# Minibinder variants against a RidA family protein

The target was a RidA/YER057c/UK114 family protein from Pseudomonadota.

Target sequence: MKHIDNNGRRSRAVVANGAVYLGGQVANDWDGDITAQTRETLARIDAVLKEAGSSRNKLVQATIWLKTMDDYDAMNAVWDAWIDKERAPARMCGVTEMADERIRIEIIGIATC

Starting binder: HMTLPEARAEFENLERQFGRRAELHWLASARWNAVKAAVSQGQDTPEAQQEIEALEARTDWLHLQIVVLDKQERAMSRLIHELENA

Here is the predicted structure of the unmutated complex.
Amino acid sequence: MKHIDNNGRRSRAVVANGAVYLGGQVANDWDGDITAQTRETLARIDAVLKEAGSSRNKLVQATIWLKTMDDYDAMNAVWDAWIDKERAPARMCGVTEMADERIRIEIIGIATC
Amino acid sequence: HMTLPEARAEFENLERQFGRRAELHWLASARWNAVKAAVSQGQDTPEAQQEIEALEARTDWLHLQIVVLDKQERAMSRLIHELENA
């Protein structure tokens, strides 16, 4: 079992049994709009998946939490450009209260590796 | 050897660089999707195939830069934490 960026409270990702379990991924720049925050969040997922020996094309499940459904179409525009349409993961999108009011999106996922 | 203010300034610099690469990667991916859609609708030309190949190379290069910047940011975040607790 491999822990990526374990800080004692949580890991950014855990690799176990041929799978990568992502913790909640958010942008570091919370001043960006939904488009900028989604772009950064997906890029951070790319980076952690690469470190885990995986890739976006091996993503099997994604849970997308938005601060508001007003952001749904703009988020999807970024997501659709990022994902390979022939290998899209199982996906859920919902609304939740965020850890900071400026955070517009958080993504959790599971990938094979 | 870095001070806390220097480490925070470098983290902000790395974050700006990361954000720029994420934007460029998204723009290239959006163009890739547009060209792939045109090809599937019957506009499959040597020029379209050449553009797809170039965009794939560009997104691969940007992905490598994103991976490096992410690692550098994580290292700086750890240094900032250590300096805050010194």

Every structure and binding effect described here was predicted by computation, and none was measured.

## Contacts around target D46, A81 and N28

Round 1 made H63V in binder helix 2. This binder was predicted to hold the target far more tightly than the starting design. The histidine had rested against target D46, whereas valine lay against target K50. Binder W32 also reached target D84, and binder N33 gained a hydrogen bond to the backbone of target I83. A compact nonpolar group probably suited the hydrocarbon stem of the lysine and let the helices settle. The variant became the reference, the best design so far and the base for further edits.

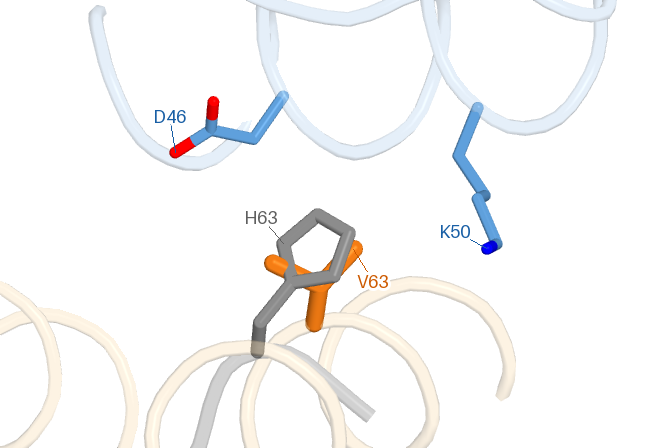
Binder H63V beside target D46 and K50, with the old side chain gray, the new one orange and target residues blue. Only one of the repeated predictions is pictured each time, with dashes for its possible hydrogen bonds; only those that persist from model to model count as bonds in the text.

Round 2 made N33V in helix 1. With this edit, the binder was expected to bind far worse than the reference. Asparagine had hydrogen-bonded to the backbone of target A81 and I83, while valine only grazed target D80, A81, I83 and K85. The salt bridge from binder E23 to target R39 also went. A valine side chain cannot hydrogen-bond, which likely loosened the hold where this target helix ran into a loop. N33 stayed.

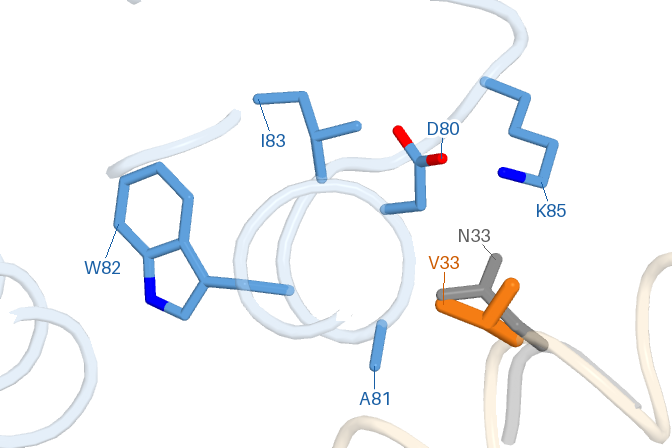
Binder N33V with target D80, A81, W82, I83 and K85.

Round 3 made F11Y in helix 1. Against the reference, the predicted binding outcome was a wash. Phenylalanine had leaned on target N28, which tyrosine hardly reached. Elsewhere, binder K71 gained a salt bridge to target E51, while binder E15 lost its bridge to target R44. Such shifts may have cancelled out, and the edit was not kept.

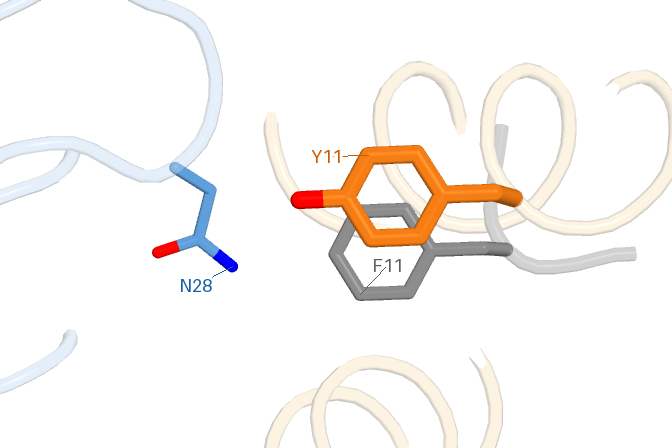
Binder F11Y next to target N28.

Round 4 made H25L in helix 1. According to the prediction, the variant bound better than the reference. Histidine had hydrogen-bonded to target R56. Leucine instead nestled against target A43 and D46, and binder V63 now met D46 too. Close packing on this target helix was apparently worth more than the polar bond. H25L joined H63V in the reference.

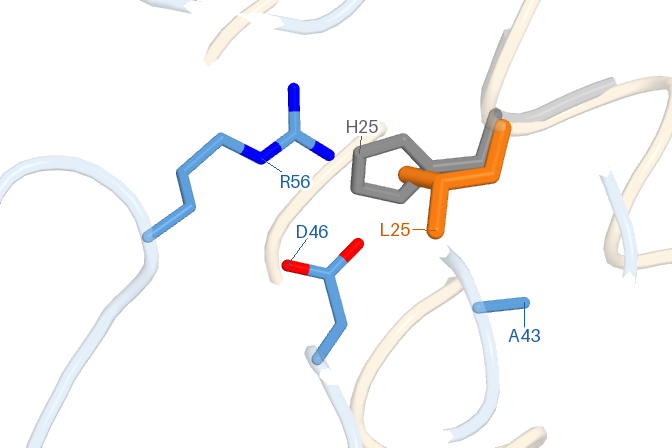
Binder H25L among target A43, D46 and R56.

## Along helix 1 and across to helix 2

Round 5 made F18R in helix 1. The computed call on binding was far worse. The phenyl ring had covered target E40, A43 and R44, but the variant could not be placed reliably, so its contacts were unknown. Replacing a flat nonpolar surface with a positive charge near target R44 was a plausible cause. F18 stayed.

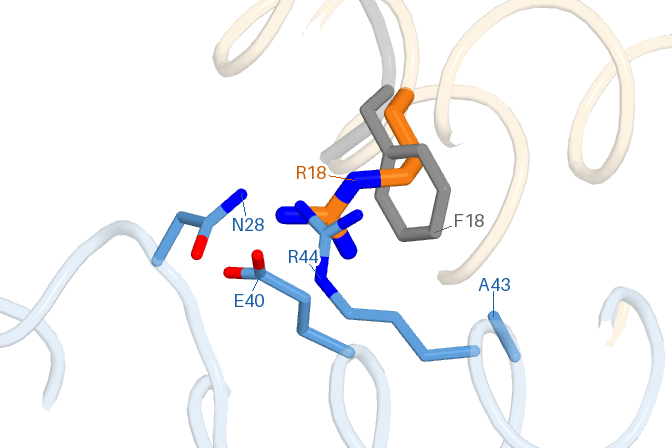
Binder F18R, laid onto the earlier design's pose, with target N28, E40, A43 and R44.

Round 6 made S40R in helix 1. This binder was predicted to bind much like the reference. Serine had no lasting target contact, whereas arginine formed a salt bridge with target E86, and binder N33 came against target K85. An ion pair at the rim competes with water, which may explain why it brought no clear benefit. The edit was dropped.

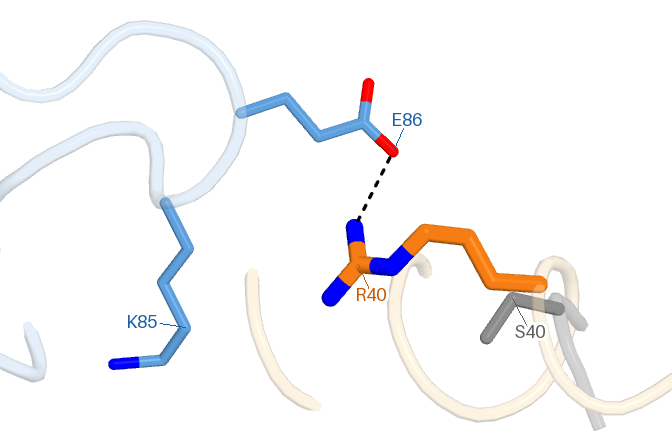
Binder S40R near target K85 and E86.

Round 7 made W26E in helix 1. With this edit, binding was expected to be far worse. Tryptophan had lain across target R39, V78 and A81 and hydrogen-bonded to the V78 backbone. Glutamate offered only a salt bridge to R39, while binder E23 lost its own bridge to that residue. The new ion pair seemed merely to displace an old one, leaving the ring's packing unreplaced. W26 stayed.

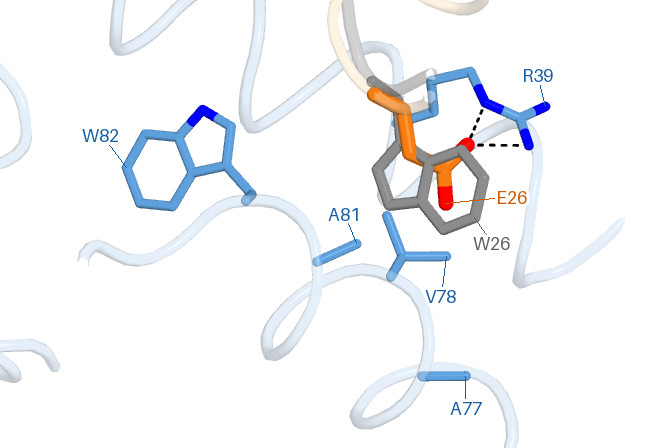
Binder W26E with target R39, A77, V78, A81 and W82.

Round 8 combined F18Y, A30L and N33F in helix 1 with K71R in helix 2. The predicted binding outcome was a large loss, and no trustworthy placement emerged. In the reference, binder F18 had covered target E40, A43 and R44, and binder N33 had bonded to the target backbone. Binder A30 and K71 had just brushed target A81 and E51, respectively. Losing the asparagine's bonds would fit round 2, but no edit could be singled out, and none was kept.

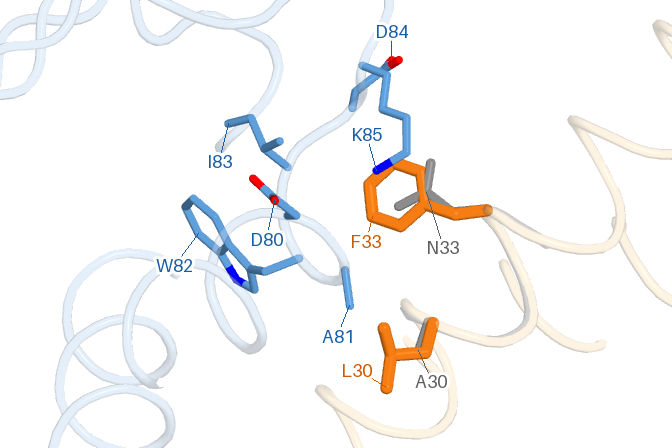
Binder N33F and A30L, laid onto the earlier design's pose, with target D80 through K85.

Round 9 combined F18S and W26Q in helix 1 with D70K and E73K in helix 2. According to the prediction, this variant bound far worse than the reference. It sat differently on the target, with binder S18 and K73 making no lasting contact, binder Q26 resting on target A81, and binder K70 on target D73. Gone were the salt bridges from binder D70 to target R12 and R44, and from binder E73 to R44. Removing aromatic rings while reversing charges near arginines probably undid the original fit, though the shares could not be separated. The reference stood.

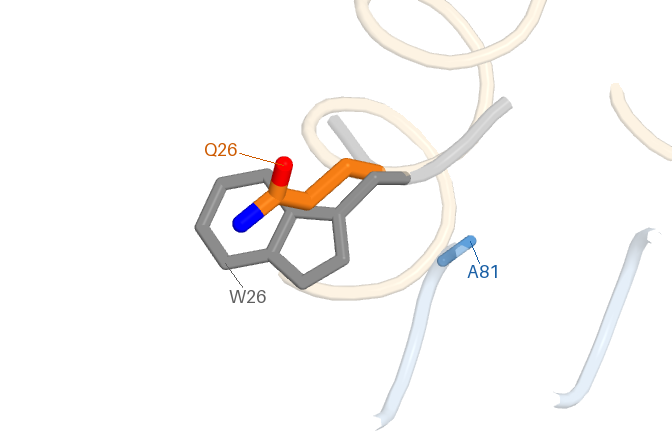
Binder W26Q by target A81, with the old binder laid onto the new pose.

## The target's loops and charged edges

Round 10 combined E15K in helix 1 with T59M, W61E and E73L in helix 2. This binder was predicted to hold the target more tightly than the reference. Binder E15 and E73 had each bridged to target R44, but both sat near target E40, and E15 was also near target D29. Afterwards, binder K15 lay against D29 and binder L73 against target N28. Binder M59 only skimmed target R56, and position 61 had no lasting contact before or after.

Binder D60 also gained a salt bridge to target K50, and binder D70 a hydrogen bond to target N28. Relief of repulsion between acids may have outweighed the lost bridges, although no edit was tested alone. All four were carried into the reference.

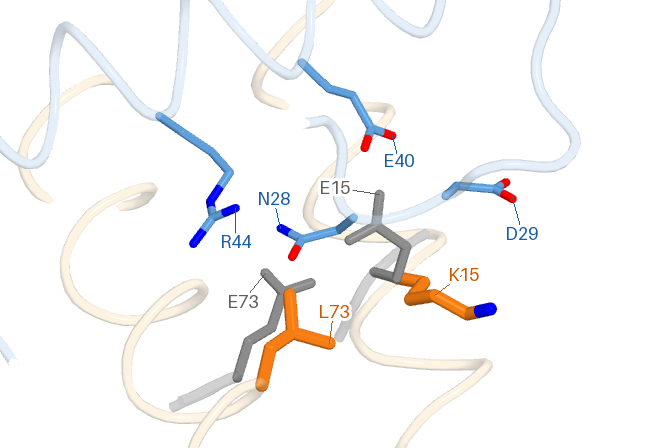
Binder E15K and E73L with target N28, D29, E40 and R44.

Round 11 made S29M in helix 1. The computed call on binding was far worse. Serine had hydrogen-bonded to target R56, while methionine pressed against R56 and target W82. Binder L25 lost target D46, binder W32 lost target D84, and binder N33 lost its bond to the backbone of target I83. The longer side chain likely wedged its neighbours away from the surface. S29 stayed.

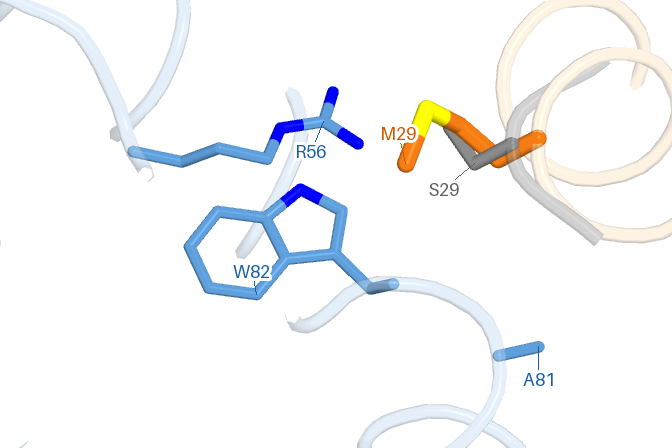
Binder S29M among target R56, A81 and W82.

Round 12 made K71R in helix 2. With this edit, the binder was expected to bind about equally well. Lysine and arginine each formed a salt bridge with target E51, suggesting that either positive group served. The bridge from binder D60 to target K50 disappeared without evident cost. K71 was retained.

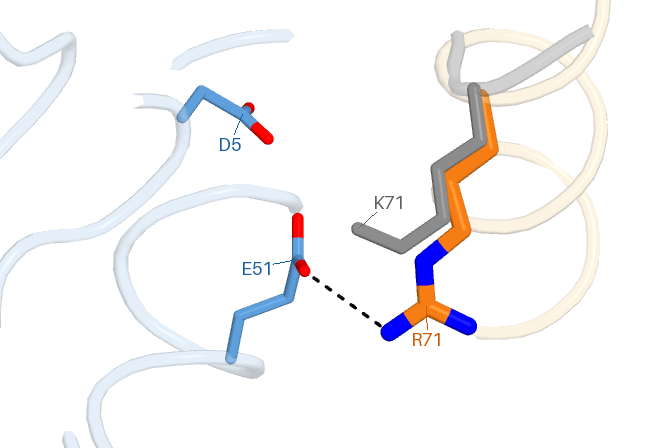
Binder K71R near target D5 and E51.

Round 13 made W32L in helix 1. Compared with the reference, the modelled binding outcome was a wash. Tryptophan had rested on target D84, and leucine kept no regular contact. Unlike binder W26, this ring apparently added little, perhaps because an acidic loop residue offered scant nonpolar surface. The edit was not kept.

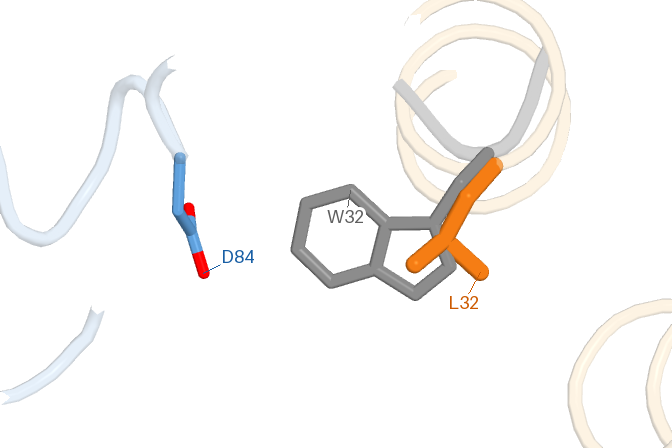
Binder W32L beside target D84.

## The target helix from R39 to K50

Round 14 made A22Y in helix 1. According to the prediction, the variant bound far worse than the reference. Alanine had sat against target E40, and tyrosine spread over target R39, E40 and A43, while binder F18 lost touch with target N28. The contacts alone did not explain so large a loss, though the ring may have crowded a closely fitting spot. A22 stayed.

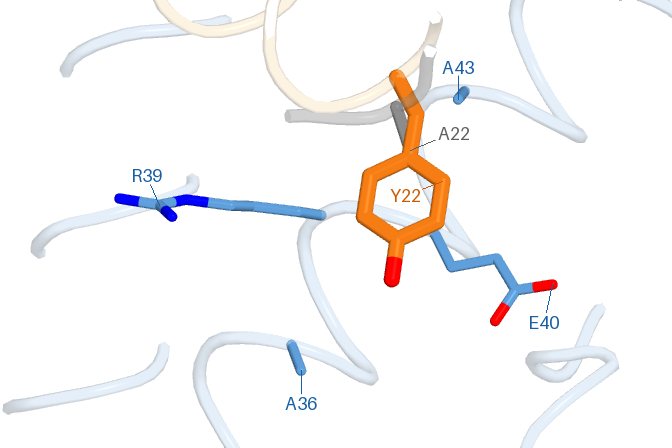
Binder A22Y with target A36, R39, E40 and A43.

Round 15 combined L25Q and W32N in helix 1 with V63I and D70S in helix 2. The computed call on binding was far worse, and the variant found no dependable position. The edits replaced the leucine on target A43 and D46, the tryptophan on target D84, the valine on target D46 and K50, and the aspartate bridging target R12 and R44. Round 13 made loss of the tryptophan an unlikely sole cause, but the effects remained entangled. None was kept.

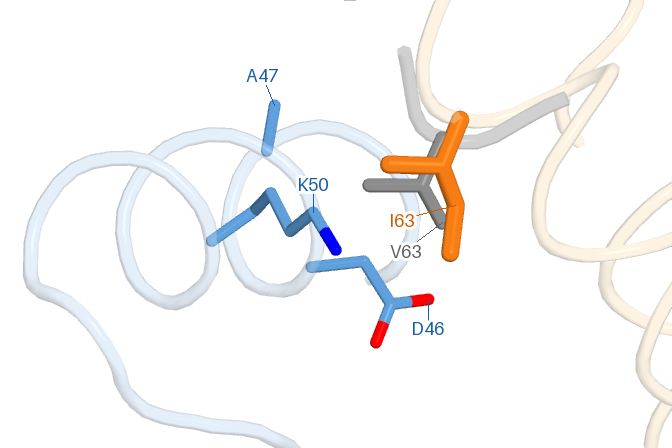
Binder V63I, laid onto the earlier design's pose, with target D46, A47 and K50.

Round 16 combined F18R, L25Y and A30L in helix 1 with L73N in helix 2. This binder was predicted to hold the target far more loosely. It shifted, taking positions 18 and 25 away from the target helix bearing E40 and D46. Binder R18 bonded to the backbone of target D80, close to the like charge of target K85, and binder Y25 lay on target A81 and W82. Binder L30 and N73 made no lasting contact. F18R alone had been damaging in round 5 and might have sufficed here. The edits were discarded.

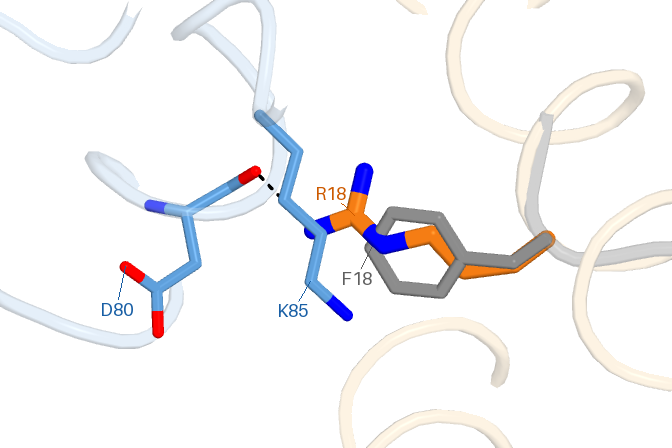
Binder F18R by target D80 and K85, with the old binder laid onto the new pose.

## The whole interface

The best design was the round 10 variant, carrying E15K, H25L, T59M, W61E, H63V and E73L. It was predicted to bind far better than the start, with a confidently modelled interface.

Final binder: HMTLPEARAEFENLKRQFGRRAELLWLASARWNAVKAAVSQGQDTPEAQQEIEALEARMDELVLQIVVLDKQLRAMSRLIHELENA

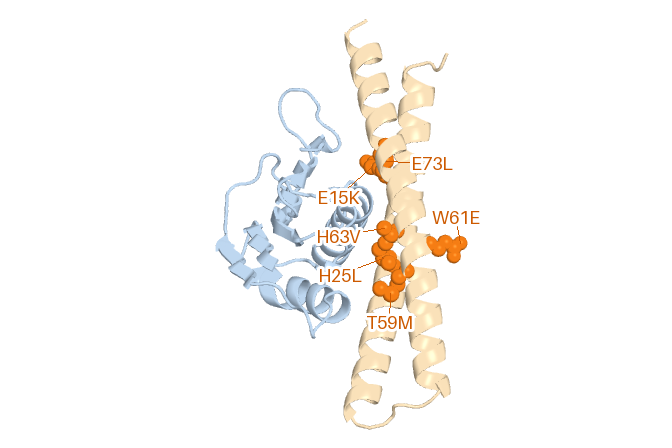
The final complex, with the target pale blue, the binder pale orange and side chains that differ from the start as orange spheres.

The predictions favored nonpolar packing on a charged target helix: an aromatic ring at binder 18 over target E40 and R44, leucine at binder 25 on target A43 and D46, and valine at binder 63 by target K50. Binder W26 extended that packing from target R39 to V78 and A81.

They also favored hydrogen-bonding side chains at binder N33, facing the target backbone, and binder S29, facing target R56. An acid at binder 70 for target R12 and R44, and the absence of acids at binder 15 and 73, were supported only by combined edits.

The changes to avoid were bulk at binder 22 and 29, charge in place of the rings at 18 and 26, and a nonpolar residue at 33. The edits tried at binder 11, 32, 40 and 71 made little difference to predicted binding, even where they added a salt bridge.